# Side-chain swaps in a nanobody against a DUF4174 protein

Our target is a DUF4174 domain-containing protein from Vibrionaceae, or possibly one domain of it: MCRLPLLALIAFSASVASYPAYEPSWTHRSILYFAPSEDEYVRQFLYETLTNECALKERDVVTLVMTHDGFTEPSWLKLEFDVAKLAKIYRIDEEEHTAILIGKDGEEKYRWGKETDWSFINELIDSMPMRQREMRLQGSPCSI

Our starting nanobody, numbered sequentially rather than by an antibody scheme: EVQLVESGGGLVQAGGSLRLSCVASGIDFESNFFAWYRQPPGNERDWVATIGDKRAMYADSVKGRFTVSRDNAKNTLYLQMNSLEPEDTATYYCWDIDDSIWGQGTLVTVSS

Computed backbone of the complex, before any changes:
Amino acid sequence: MCRLPLLALIAFSASVASYPAYEPSWTHRSILYFAPSEDEYVRQFLYETLTNECALKERDVVTLVMTHDGFTEPSWLKLEFDVAKLAKIYRIDEEEHTAILIGKDGEEKYRWGKETDWSFINELIDSMPMRQREMRLQGSPCSI
Amino acid sequence: EVQLVESGGGLVQAGGSLRLSCVASGIDFESNFFAWYRQPPGNERDWVATIGDKRAMYADSVKGRFTVSRDNAKNTLYLQMNSLEPEDTATYYCWDIDDSIWGQGTLVTVSS
């Protein structure tokens, strides 16, 4: 076992993170929100994730915001992922707002622009077979 | 077995109209979400429209010209394409989002 230099090896291993794009999580769905900068639409989206928190949590949805100019929410996102590479993989126009819904199977299900229709997104998620099984097993206390 | 079959493609002159159909079998059509995608020659598939129970969403490039609709009694999805332009030339696919099933595609060619 080569232990020279163990701390440096751990640090290097921790810095080499793989992209999650198109890989199944099986535990959560994702909304990836891409924007040029932290503008009024980004702030509105973030506010809306708080007001829709019950519905998002019930559906196991995590939200990730990334801007071309380097803002992320959560702030740790840019430490674990190459934001520019994610944007390229999903074919994001860096000058536009683009949001993407990704299922637990890692497949992109839908994409939209700067404003989010939360009822449409919830309806789409609720139509899916895996979500239907979840509702039968756990109920839907935050149903809209 | 789930199957999606597109039809209605063909050659049309610029400014013309076409209506595409996508007939589904073996699925619970009423509860599913569907999309239309298109693949221009030599390019990747691009999103066109998505339709749920009562509402549809459109790509900016087709808003106002294309209308997606559904007839649940016939298990059929439609795409009405008006004011067609040469840039609309593509193979059009329907997609059952919930089952992750694609149709075979129907070719639309718009000549100038």

The structures here are computed, and every effect on binding comes from calculation rather than experiment.

## W95→H and D98→L

We begin with W95→H and D98→L in the binder's CDR3, a pair predicted to destabilize the complex severely. In the starting design, our first reference, W95 lies against target E107 and K109, while D98 hydrogen-bonds to target S127 and touches M128. Histidine offers less surface, and leucine cannot make that bond. Either loss could matter, but the mutant has no reliable placement to inspect.

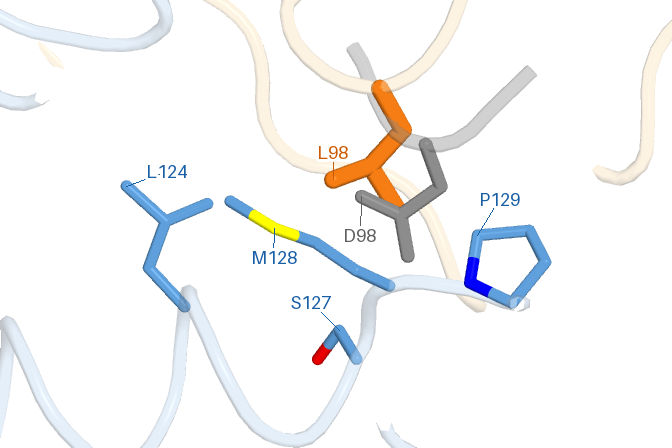
D98→L near target L124, S127, M128 and P129, with the old side chain gray, the new one orange and target residues blue. Here and below, any dashes link polar atoms that lie close in one sampled model; the text counts only contacts that most of the models share.

## F33→L, D98→S and S100→D

Combining F33→L in CDR1 with D98→S and S100→D in CDR3 is computed to be strongly unfavorable. The binder's F33 rests on a target helix, against F120, E123, L124 and S127, and leucine may cover that patch poorly. Binder S100 hydrogen-bonds to target E107, which an aspartate could repel. The pose becomes uncertain, and we cannot divide the blame among these swaps.

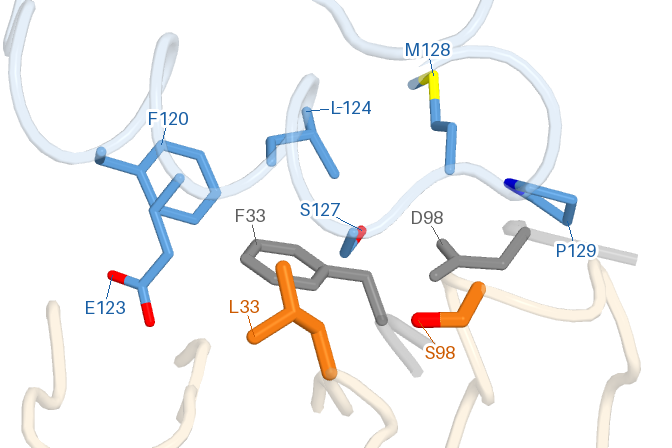
F33→L and D98→S beside target F120, E123, L124, S127 and M128.

## I97→L

With I97→L alone, in CDR3, predicted binding is sharply reduced. The binder's I97 leans on K109 in a target strand. Leucine has the same atoms but branches one carbon farther from the backbone, so shape may matter here. With no trustworthy pose for the mutant, that remains an inference.

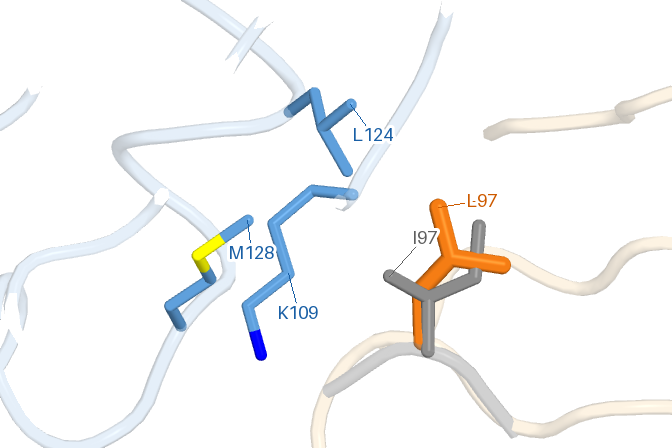
I97→L near target K109, L124 and M128, with the mutant laid onto the reference pose.

## R55→K and I97→V

Now take R55→K in CDR2 with I97→V in CDR3. Together they are predicted to stabilize the complex, and this mutant becomes the reference.

The binder's K55 keeps arginine's salt bridge to target D117 and its contact with F120, but gives up the bridge to E123 and the hydrogen bond to S119. Binder V97 still meets target K109, while D98 stops resting against target M128. Those losses don't explain a gain, and neither swap is tested alone. Notice, though, that valine shares isoleucine's early branch, which leucine lacks.

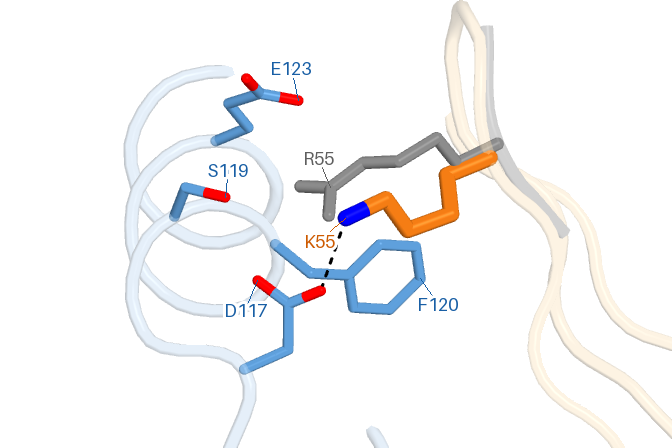
R55→K among target D117, S119, F120 and E123.

## D53→N

Removing a CDR2 charge with D53→N leaves predicted binding essentially unchanged. Neither side chain holds a steady contact with the target. The neighboring binder K54 gains a salt bridge to target E123, yet this brings no clear benefit, and we keep D53.

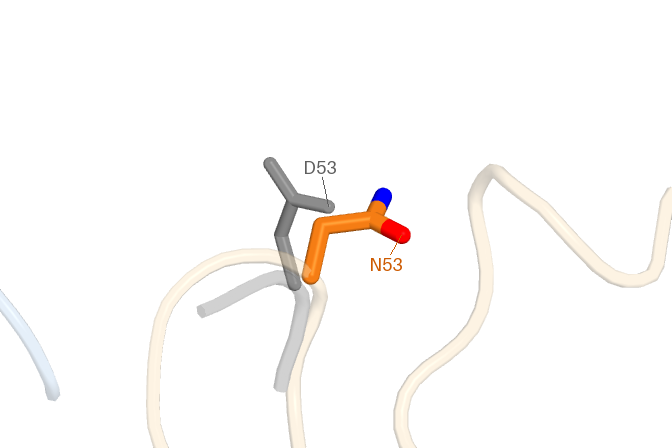
D53→N, with no target residue close enough to draw.

## G52→A, K55→R and D98→G

Next come G52→A and K55→R in CDR2, with D98→G in CDR3. The set is computed to be highly unfavorable, and the binder has no dependable placement. Its G52 just grazes target F120, so an added methyl might crowd that spot. Glycine at binder position 98 removes the side chain that engages target S127. Arginine at 55 was compatible with the starting pose, which makes it a less likely cause.

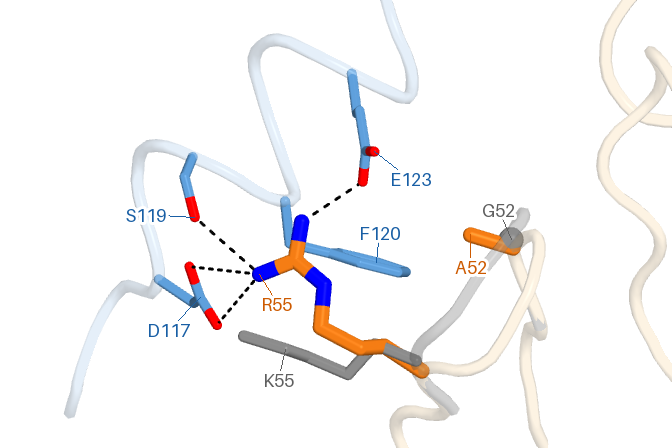
K55→R and G52→A near target D117, S119, F120 and E123.

## F33→V and D98→N

Predicted binding is greatly reduced when F33→V in CDR1 joins D98→N in CDR3. Valine probably cannot span the target helix from F120 to S127 as the binder's ring does. Asparagine could in principle keep the hydrogen bond to target S127, so F33→V is the likelier cause, though no credible pose emerges to check.

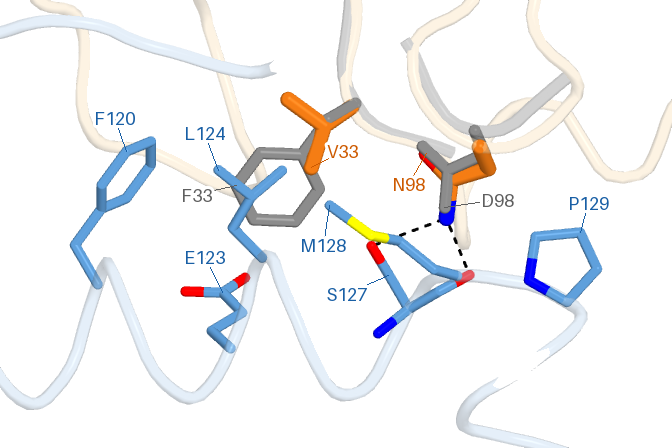
D98→N and F33→V beside target F120, E123, L124, S127 and M128.

## S31→N

The CDR1 swap S31→N is computed to be favorable. The binder's serine only brushes target S127, whereas asparagine hydrogen-bonds to the backbone of that residue and to target Q132. A longer side chain ending in an amide plausibly reaches partners that serine cannot. We carry N31 into the reference.

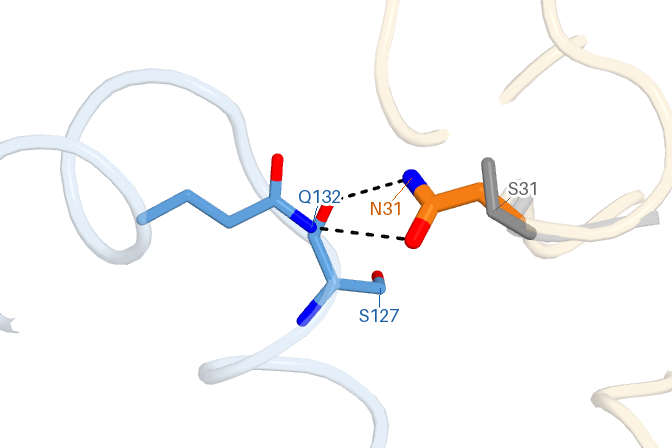
S31→N with target S127 and Q132.

## T50→I, K55→M and W95→Y

This mutant carries T50→I and K55→M in CDR2 and W95→Y in CDR3, and it is predicted to destabilize the complex greatly. In the reference, binder T50 sits against target Y110 and F120, which seem reasonable neighbors for isoleucine. Methionine, however, cannot form the salt bridge to target D117, and tyrosine offers a smaller ring to target E107 and K109. The placement is unreliable, so these remain possible explanations.

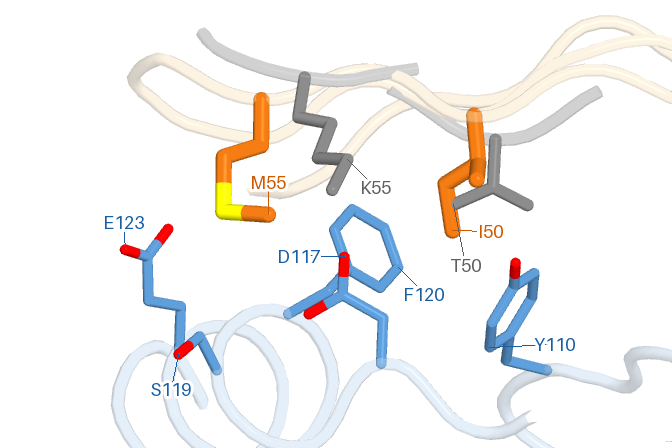
T50→I and K55→M near target Y110, D117, S119, F120 and E123.

## D98→S

With D98→S by itself in CDR3, predicted binding is improved, giving us a new reference. Serine keeps the hydrogen bond and close contact with target S127. Meanwhile binder V97 gains contact with target L124, and binder N31 loses its hydrogen bonds to target S127 and Q132.

Perhaps the smaller, uncharged side chain lets CDR3 settle closer to the helix. Remember that this swap also appeared alongside F33→L and S100→D. Those companions now look more responsible for that result, although the background differed.

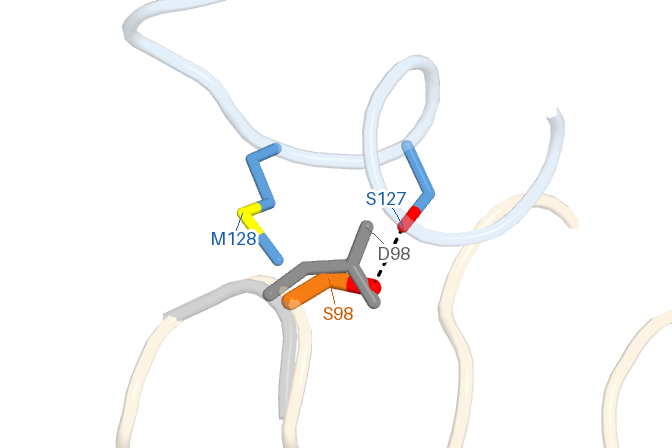
D98→S beside target S127 and M128, with the old binder laid onto the new pose.

## N31→G, T50→I and M57→K

Here N31→G in CDR1 accompanies T50→I and M57→K in CDR2. The combination is predicted to stabilize the complex, and all three enter the reference.

The binder's K57 keeps methionine's contacts with target Y110, D117 and F120 and adds a salt bridge to D117. Lysine suits this spot, with a hydrocarbon stem for the rings and a charged tip for the acid. Binder I50 presents a fully nonpolar side chain to those same rings. Binder G31 merely skims target S127, as N31 now does in the outgoing reference. The chemistry suggests CDR2 as the source of the gain, but no mutant separates the swaps.

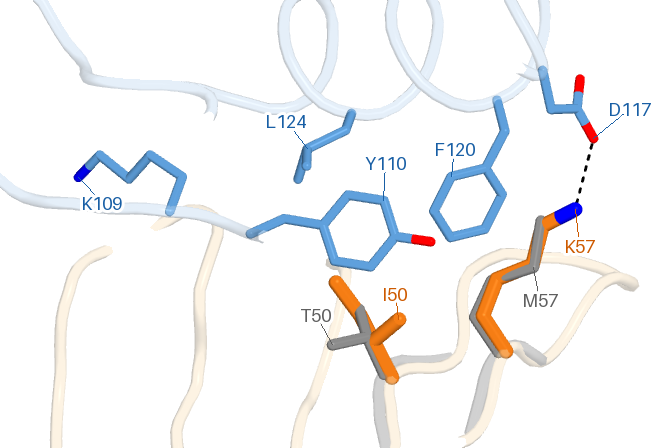
M57→K and T50→I among target K109, Y110, D117, F120 and L124.

## D99→F

For D99→F in CDR3, predicted binding is about the same. The binder's aspartate hardly reaches target P129, while phenylalanine rests against it. Aromatic rings often pair well with proline, but the added contact brings no clear gain, so D99 stays.

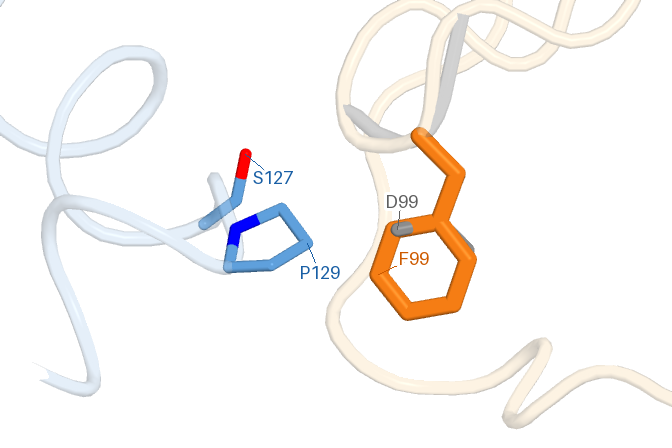
D99→F near target S127 and P129, with the old binder laid onto the new pose.

## F33→E and D99→F

Pairing F33→E in CDR1 with D99→F in CDR3 is computed to be deeply unfavorable, and leaves no convincing pose. Since D99→F alone makes little difference on this same reference, we can point to F33→E. Glutamate would put a negative charge against the target's nonpolar F120 and L124 and beside its acidic E123, which probably spoils the patch.

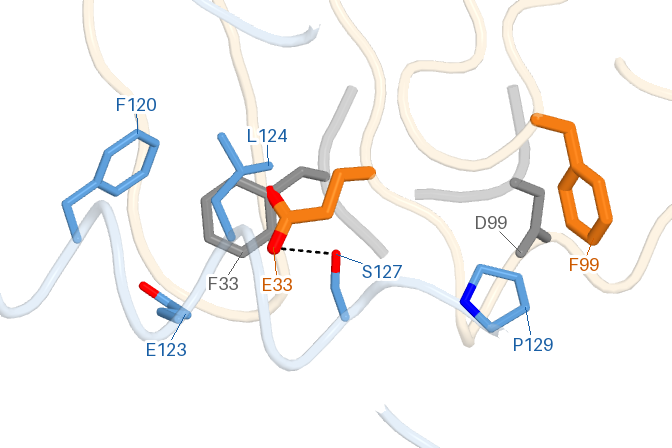
F33→E and D99→F near target F120, E123, L124, S127 and P129.

## F33→Y, I50→V and D99→P

One swap in each CDR, F33→Y, I50→V and D99→P, gives a mutant whose predicted binding is drastically reduced. Tyrosine keeps the ring at binder position 33, but its hydroxyl may not fit against the target helix. Valine offers less surface to target Y110 and F120, and proline may bend CDR3 near target P129. The pose is too uncertain to choose among these ideas.

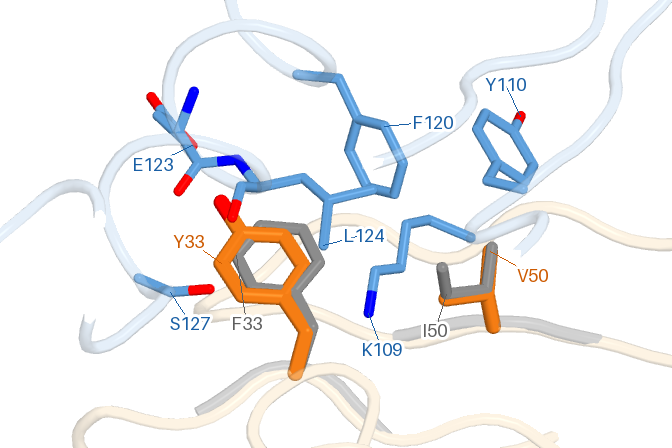
F33→Y and I50→V near target Y110, F120, E123, L124 and S127, with the mutant laid onto the reference pose.

## S98→T

Adding a methyl group to CDR3 with S98→T is predicted to destabilize the complex. Threonine preserves the hydrogen bond and contact with target S127, but binder V97 loses its contact with target L124. That is the contact that appeared when serine replaced aspartate, which supports the idea that extra bulk here holds the loop off the helix. We keep S98.

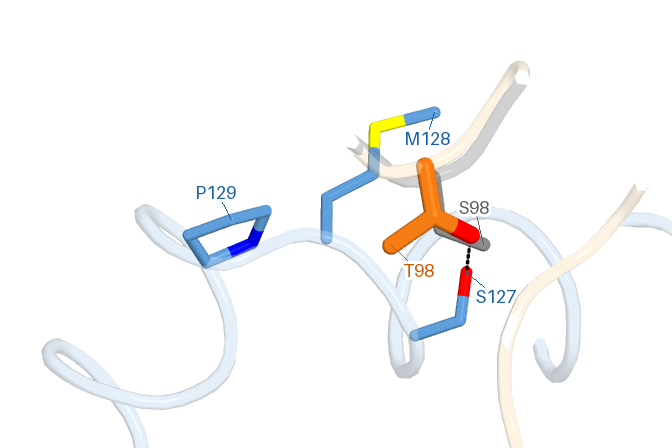
S98→T beside target S127, M128 and P129.

## F33→S, K55→G and S98→N

Together, F33→S in CDR1, K55→G in CDR2 and S98→N in CDR3 are computed to be very unfavorable, with no well-defined placement. The first removes the binder's ring from the target helix. The second removes a side chain that, in this reference, bridges to target D117, hydrogen-bonds to S119 and touches F120. The third adds bulk beside target S127. Any of them could contribute.

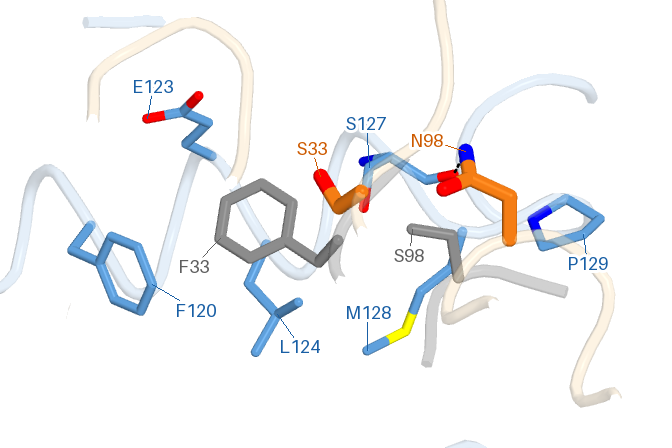
F33→S and S98→N near target F120, E123, L124, S127 and M128.

## S100→L

With S100→L in CDR3, predicted binding is heavily reduced. The binder's serine hydrogen-bonds to target E107, while leucine loses that bond and lies against target K109 instead. Binder W95 also loses contact with E107. The new contact apparently cannot make up for releasing this acidic residue, and S100 stays.

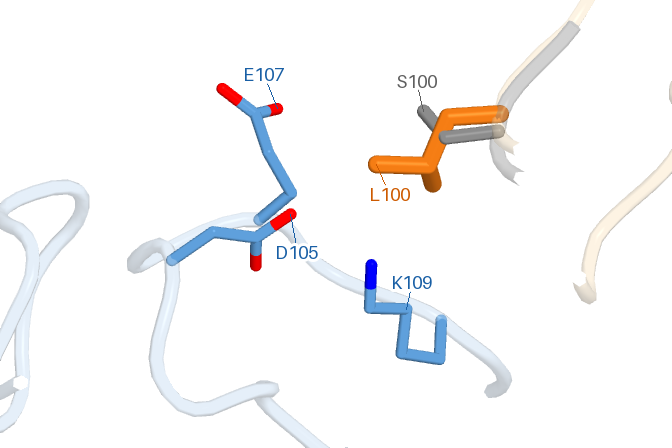
S100→L near target D105, E107 and K109.

## The resulting design

The best design is the reference reached with N31→G, T50→I and M57→K: EVQLVESGGGLVQAGGSLRLSCVASGIDFEGNFFAWYRQPPGNERDWVAIIGDKKAKYADSVKGRFTVSRDNAKNTLYLQMNSLEPEDTATYYCWDVSDSIWGQGTLVTVSS

Relative to the start, it carries S31→G, T50→I, R55→K, M57→K, I97→V and D98→S. Its predicted binding is greatly improved, and its interface is modelled with confidence.

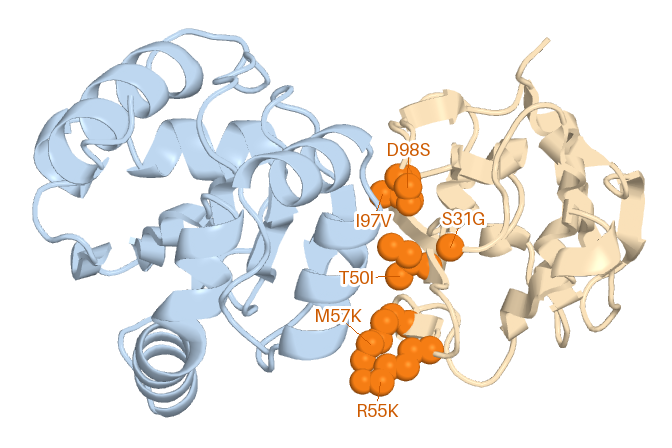
The whole final complex, with the target pale blue, the binder pale orange and side chains that differ from the start as orange spheres.

## What this target wants from a binder

The predictions favor phenylalanine at binder position 33, covering the target helix at F120, E123, L124 and S127. Every mutant replacing it fares far worse, although only glutamate can be singled out from its companion swap. In CDR2, the favored combination is nonpolar I50 against target Y110 and F120, with lysines at 55 and 57 bridging to target D117.

In CDR3, the predictions favor keeping W95 against target E107 and K109, with valine at 97 meeting target K109 and L124. Serines at 98 and 100 supply small hydroxyl side chains for target S127 and E107. The framework contributes too, though no mutant tests it: binder W47 rests on target Y110, while E44, D46 and the backbone of R45 hold target R91.

Binder positions 31, 53 and 99 appear more tolerant, and an extra contact need not improve predicted binding. The predictions argue against a negative charge at 33, leucine at 97 or 100, and even threonine's added bulk at 98.